# Fitting a Minibinder to a Four-Helix Bundle

The target is a four-helix bundle protein from Flavobacteriaceae.

Target sequence: MFRLTSQFSRAADSIAANISEGSASTDANFNRYLKMAWDSSHECVTWNTKAYLRAYISKEEFESNRAMLTEIGKMISALRRKLNLKK

Its site is mostly helical, with hydrophobic side chains set among polar and charged ones. A 93-residue minibinder meets it with three helices and serves as the first lead.

Starting binder: MSEAEKASIEKLQSRIKSYVEAYEKKVPKEAVEGFKSNAEEFLRLAAAIFSDDEIDEEIIEKFIDAFGKLITSMYGIMAAAADKEEKKKKKKK

Predicted starting complex, target first:
């Protein structure tokens, strides 16, 4: 449990650091931010699986978490495509 | 907004409802309410971006922040569910 929280905090800190002012404001930068969000969701998928395998959550909870993460990932991909089409 | 983008919004709304139903009787109410609030903000920002509103660094930063809060609330719910289950195991010993 405590290791899940610690690893998520580091992932959140990494996202915040990469959003810092001073980056060039372009569509490429927006895609980079969204790619990092996508990568962070992969870490969440791993932790969802670990929690289920350790019997900390039910099958129903595991599947609900996974469905949420899958749909969030699809939205991030759709936003990245939209930004590319604007070029 | 495209039909695919609209469908994605609607599907995530449905997933949010199912997620709440899976957890609402198992974790503190404030954790579920925090998740709902964060999920609603995430959807609002996604819809704004999909709707061809002016897309700039500010709205992308807000979207990423909303994503982080949403993920954090999901971790909080998982932690609460796991903590409750761990306490059950200790009582059985």

Every structure and binding outcome here is computed, not measured. Changes are always made in the binder, and each candidate is compared with the current lead.

## 1. Phe50→His, Asp56→Tyr and Met78→Ile

Once these changes are introduced, the binder is predicted to bind more weakly. At the end of helix 2, His50 keeps phenylalanine's contact with target Ala78 but loses target Leu79. Tyr56 finds no steady partner, and Ile78 still meets target Asn65. Reduced hydrophobic cover at position 50 is a plausible cause, though it is not isolated.

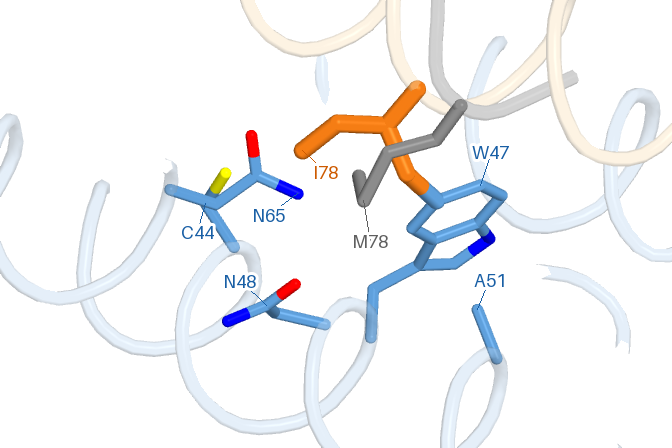
Met78→Ile near target Trp47, Asn48 and Asn65, with the old side chain gray, the new one orange and target residues blue. Throughout, dashed lines are the polar contacts of just the one model drawn; a bond that most other predictions lack is treated as absent in the text.

## 2. Asp56→Phe and Thr72→Gln

The predicted outcome of this pair is a complex of about the same stability. Loop residue Asp56 only grazes target Phe30, and phenylalanine makes no lasting contact. In helix 3, Gln72 newly reaches target Ala12, without evident benefit.

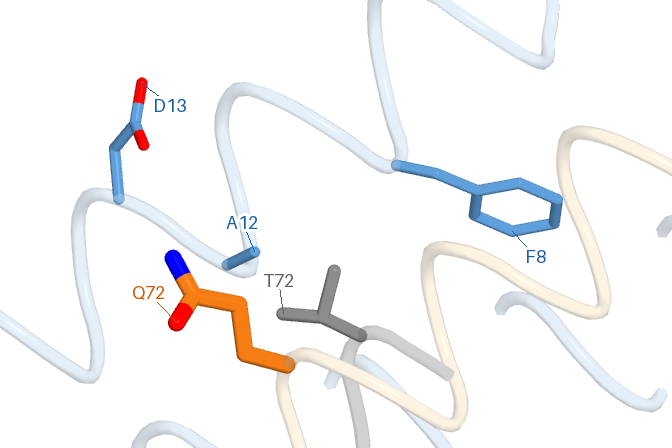
Thr72→Gln near target Phe8, Ala12 and Asp13.

## 3. Thr72→Glu

With Thr72→Glu, the binder's modelled hold is essentially unchanged. Neither side chain engages the target steadily, which probably explains why the added charge is tolerated.

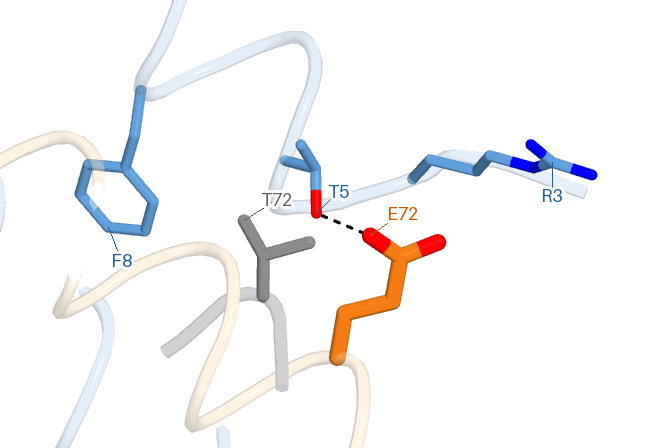
Thr72→Glu near target Arg3, Thr5 and Phe8.

## 4. Gly68→Ala

Once Gly68→Ala enters helix 3, the predicted interaction persists much as before. Glycine has no steady partner, and the new methyl group only brushes target Ile15, apparently burying too little surface to matter.

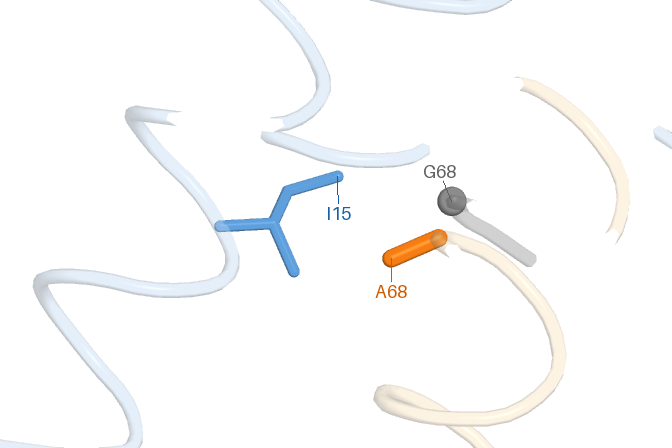
Gly68→Ala beside target Ile15.

## 5. Arg15→Tyr

The computed interaction between the target and the Arg15→Tyr variant suffers. In helix 1, arginine lies against target Ala67 and Met68; tyrosine keeps both and adds target Glu71. The extra contact does not pay, perhaps because a positive charge is lost near that glutamate.

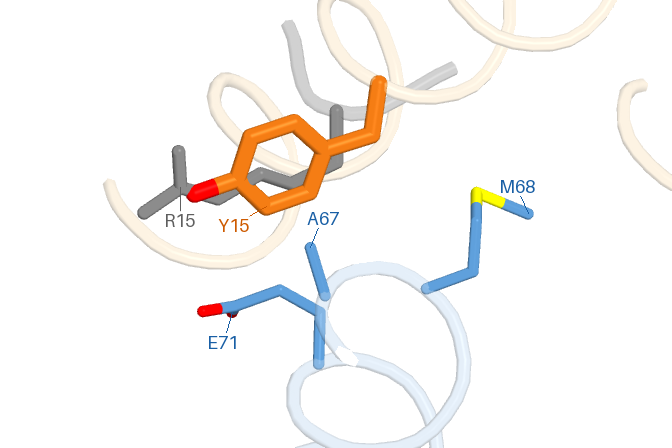
Arg15→Tyr with target Ala67, Met68 and Glu71.

## 6. Ile49→Val and Phe50→Gly

Together these changes weaken predicted binding. Val49 still touches target Leu79, and both positions make backbone hydrogen bonds to target Lys82. Glycine, however, cannot cover target Ala78 and Leu79 as the ring does, which suggests that backbone bonding is no substitute for this packing.

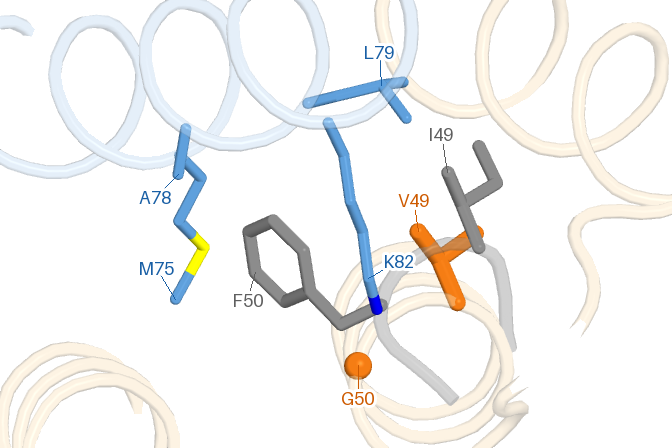
Phe50→Gly and Ile49→Val with target Ala78, Leu79 and Lys82.

## 7. Phe67→Leu, Gly68→Tyr and Lys89→Arg

Once these changes are introduced, the binder is predicted to be neither tighter nor weaker. Leu67 keeps target Ala37 and Ile76 but gives up Ser40, Ser41 and Ile72. Tyr68 spreads over target Ala11, Ala12 and Ile15 and hydrogen-bonds to target Ser40, while Arg89 bonds to the backbone of target Arg54 and Ala55. These gains may offset the lost ring.

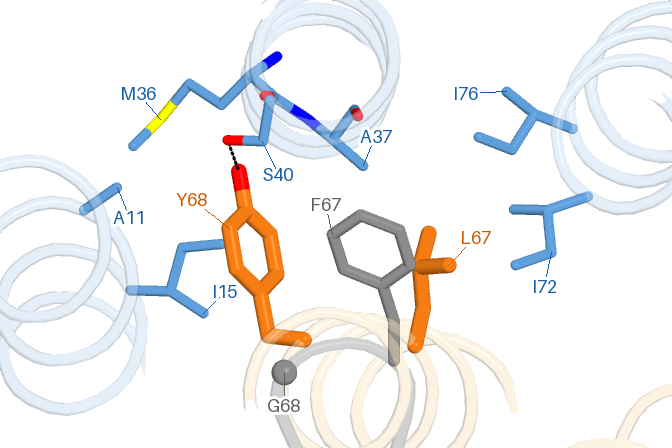
Phe67→Leu and Gly68→Tyr with target Ile15, Ala37, Ser40 and Ile76.

## 8. Ile9→Tyr, Phe67→Met and Ala79→Ile

The computed outcome of this trio is a destabilized complex. Tyr9 meets target Met75 as isoleucine does, Met67 lets go of target Ser40 and Ser41, and Ile79 gains target Phe8 and Ser9. Binder residues 12, 15 and 16 all lose target Met68, so a displaced helix 1 may be responsible.

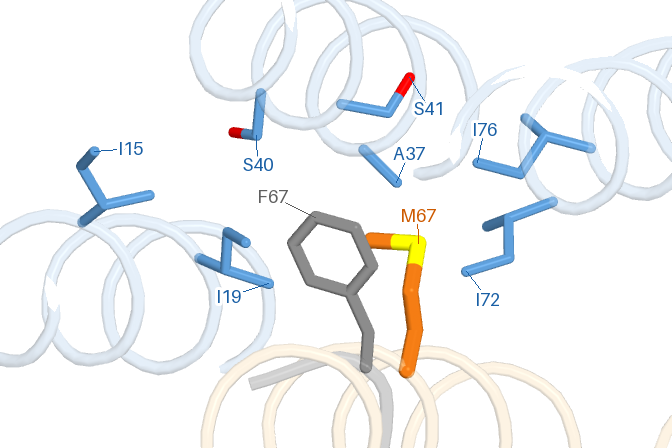
Phe67→Met with target Ala37, Ser40, Ile72 and Ile76.

## 9. Phe50→Thr and Met78→Asp

With these changes, the predicted hold on the target loosens greatly. Thr50 loses target Leu79 and scarcely reaches target Ala78. Asp78 hydrogen-bonds to target Asn65, where methionine packs, and binder Tyr19 loses its packing there. Removing two hydrophobic side chains while placing a charge in the interface probably costs far more than the bond returns.

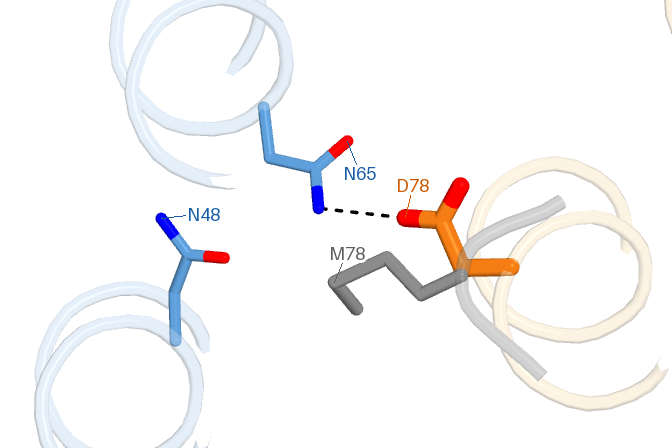
Met78→Asp with target Asn48 and Asn65.

## 10. Asp52→Gly, Glu57→Asp and Glu85→Pro

Once these changes are made, the modelled interaction stays about level. Asp57 retains target Phe30 and adds target Ser25. Positions 52 and 85 touch the target only faintly to begin with, so there is presumably little to lose.

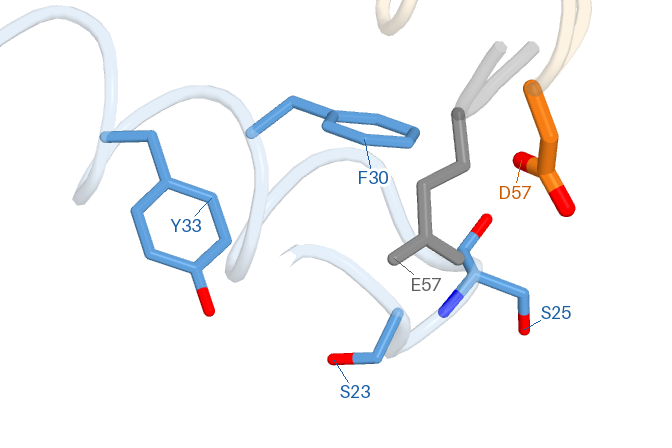
Glu57→Asp with target Ser25 and Phe30.

## 11. Ile9→Phe and Arg15→Lys

The predicted interaction between the target and this variant suffers. Phe9 still meets target Met75, and Lys15 keeps both the positive charge and target Ala67 and Met68. These contacts do not explain the decline. Either ring bulk at position 9 or the loss of arginine's particular shape could contribute.

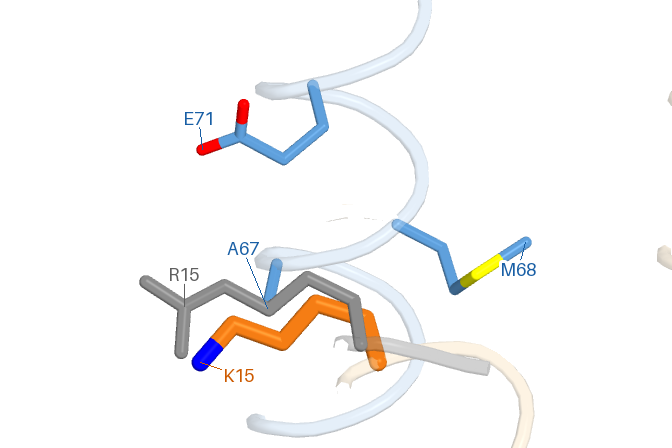
Arg15→Lys with target Ala67, Met68 and Glu71.

## 12. Lys26→Arg and Ile71→Met

This pair strengthens predicted binding. In the loop, Arg26 preserves the salt bridge to target Glu61 and adds a hydrogen bond to the backbone of target Tyr56. In helix 3, the longer, flexible Met71 extends from target Cys44 to Ile15 and Leu69. Either change could account for the gain, and both pass into the current lead.

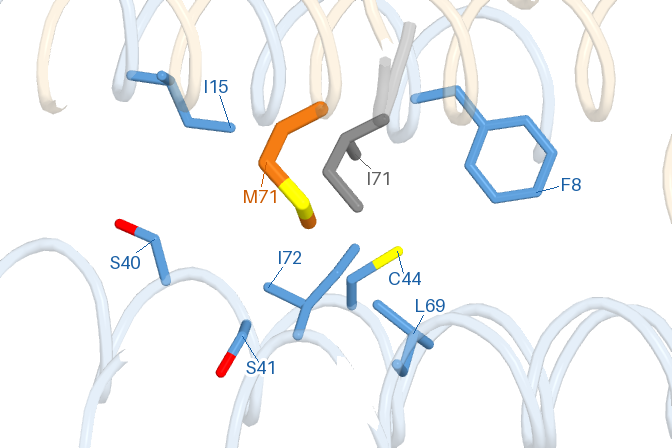
Ile71→Met with target Ile15, Cys44 and Leu69.

## 13. Tyr23→Thr and Tyr75→Leu

Once these changes are introduced, the binder is expected to bind more weakly. Thr23 keeps target Glu61 but loses both packing and a hydrogen bond with target Asn65. Leu75 stays against target Phe8 but loses Ile15, Trp47 and a hydrogen bond to the backbone of target Cys44. Each tyrosine seems to offer a reach and polarity that its replacement lacks.

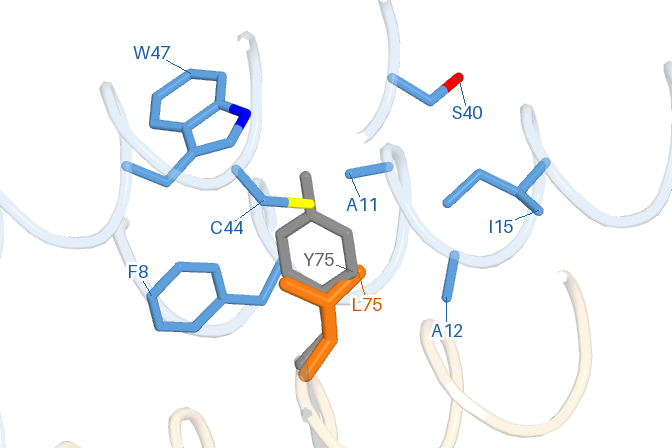
Tyr75→Leu with target Phe8, Ile15, Cys44 and Trp47.

## 14. Glu86→Ile

The predicted outcome of Glu86→Ile is a less stable complex. Late in helix 3, a salt bridge to target Arg3 gives way to packing on target Met1 and Tyr56. Charge pairing appears to suit this edge better than a hydrophobic contact.

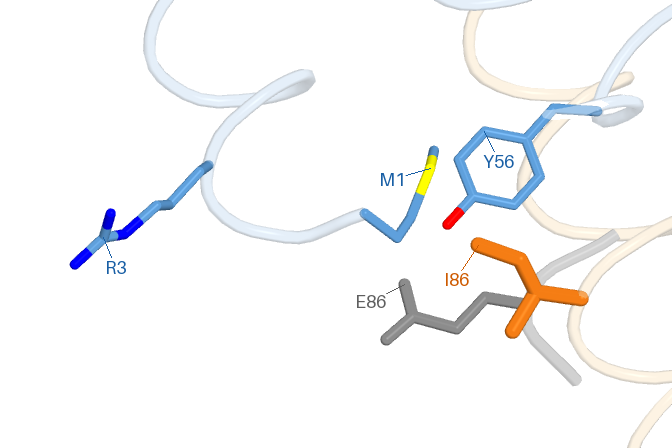
Glu86→Ile with target Met1, Arg3 and Tyr56.

## 15. Lys11→Ser, Leu12→Tyr and Met74→Leu

With these changes, the binder's computed hold tightens. Ser11 hydrogen-bonds to target Glu71 and removes a positive charge from beside target Lys74. Tyr12 keeps leucine's contacts with target Met68, Glu71 and Met75 and adds Ile72. Leu74 retains target Leu69 but loses target Met68. Relieved repulsion and broader packing are plausible causes, though neither is isolated; all three changes join the current lead.

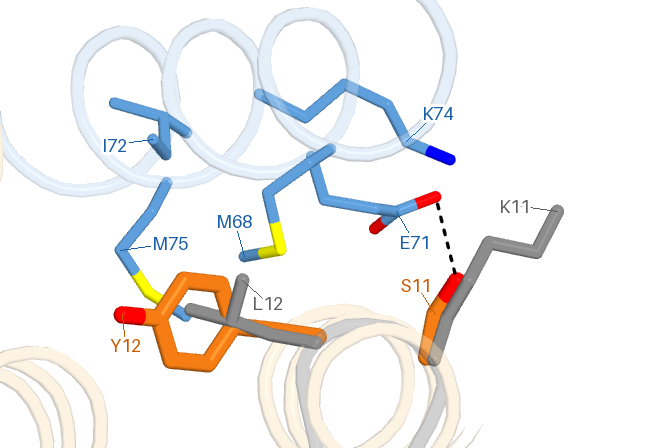
Leu12→Tyr and Lys11→Ser with target Met68, Glu71, Lys74 and Met75.

## 16. Ile64→Glu

Once Ile64→Glu is introduced, the predicted interaction strengthens. Both residues rest against target Tyr33, but Glu64 adds a backbone hydrogen bond to it. Further along helix 3, the binder gains contacts with target Phe8, Ala12 and Ile15. No salt bridge appears, so the helix may simply seat better. The change is carried forward.

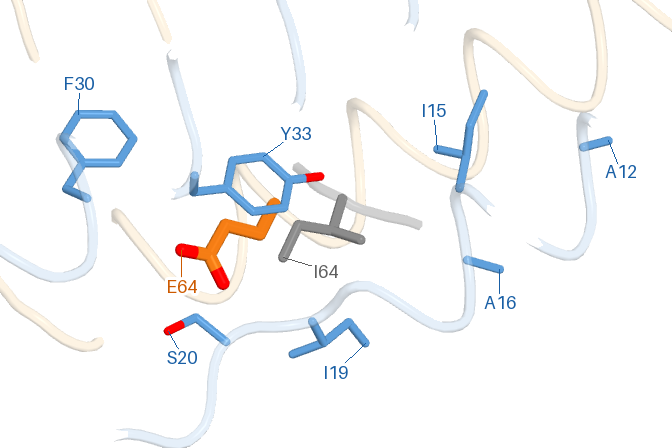
Ile64→Glu with target Ile19, Phe30 and Tyr33.

## 17. Asn38→Asp

The modelled interaction between the target and the Asn38→Asp variant is essentially unaffected. This helix 2 position has no steady partner in either form, so the charge probably goes unfelt. The current lead stands.

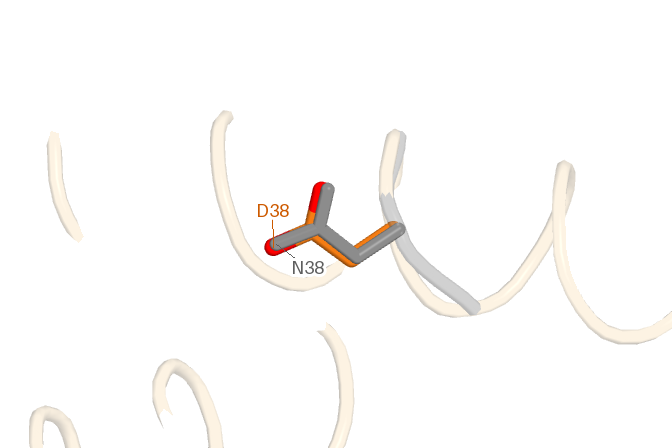
Asn38→Asp, with no target residue close enough to be drawn.

## What the target asks of a binder

Candidate 16 is the best design, predicted to bind far better than the starting binder through a confidently modelled interface. It carries Lys11→Ser, Leu12→Tyr, Lys26→Arg, Ile64→Glu, Ile71→Met and Met74→Leu.

Final binder: MSEAEKASIESYQSRIKSYVEAYEKRVPKEAVEGFKSNAEEFLRLAAAIFSDDEIDEEIIEKFEDAFGKLMTSLYGIMAAAADKEEKKKKKKK

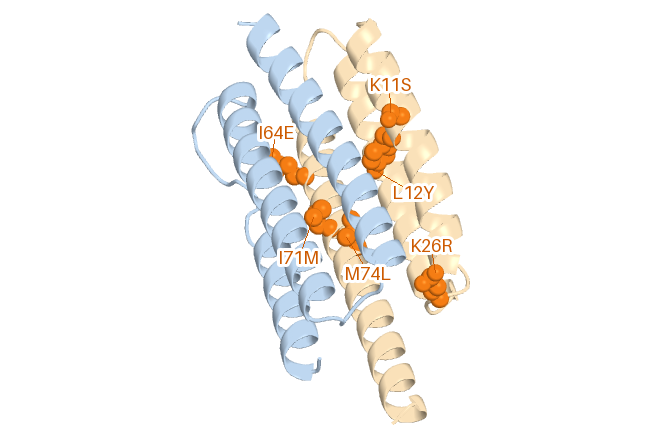
The final complex, with the target pale blue, the binder pale orange and the side chains that differ from the start as orange spheres.

The predictions favor large hydrophobic side chains across the core: binder Tyr12 on target Met68 and Met75, Phe50 on target Ala78 and Leu79, Phe67 on target Ala37 and Ile76, Met71 on target Ile15 and Cys44, and Met78 on target Phe8 and Trp47. Where packing meets hydrogen bonding they favor tyrosine, with binder Tyr19 and Tyr23 at target Asn65 and Tyr75 at target Cys44 and Trp47.

Around the core they favor polar residues: binder Ser11 and Arg15 by target Glu71, Arg26 by target Glu60 and Glu61, Glu64 by target Tyr33, and Glu86 toward target Arg3. Of all these preferences, only those at 15, 64 and 86 rest on single changes.

The predictions disfavor replacing Arg15 or Glu86 and, on the evidence of combined changes, small or polar residues at 50, aspartate at 78, rings at 9 and smaller residues at 23 and 75. The substitutions tried at 38, 68 and 72 bring no predicted gain.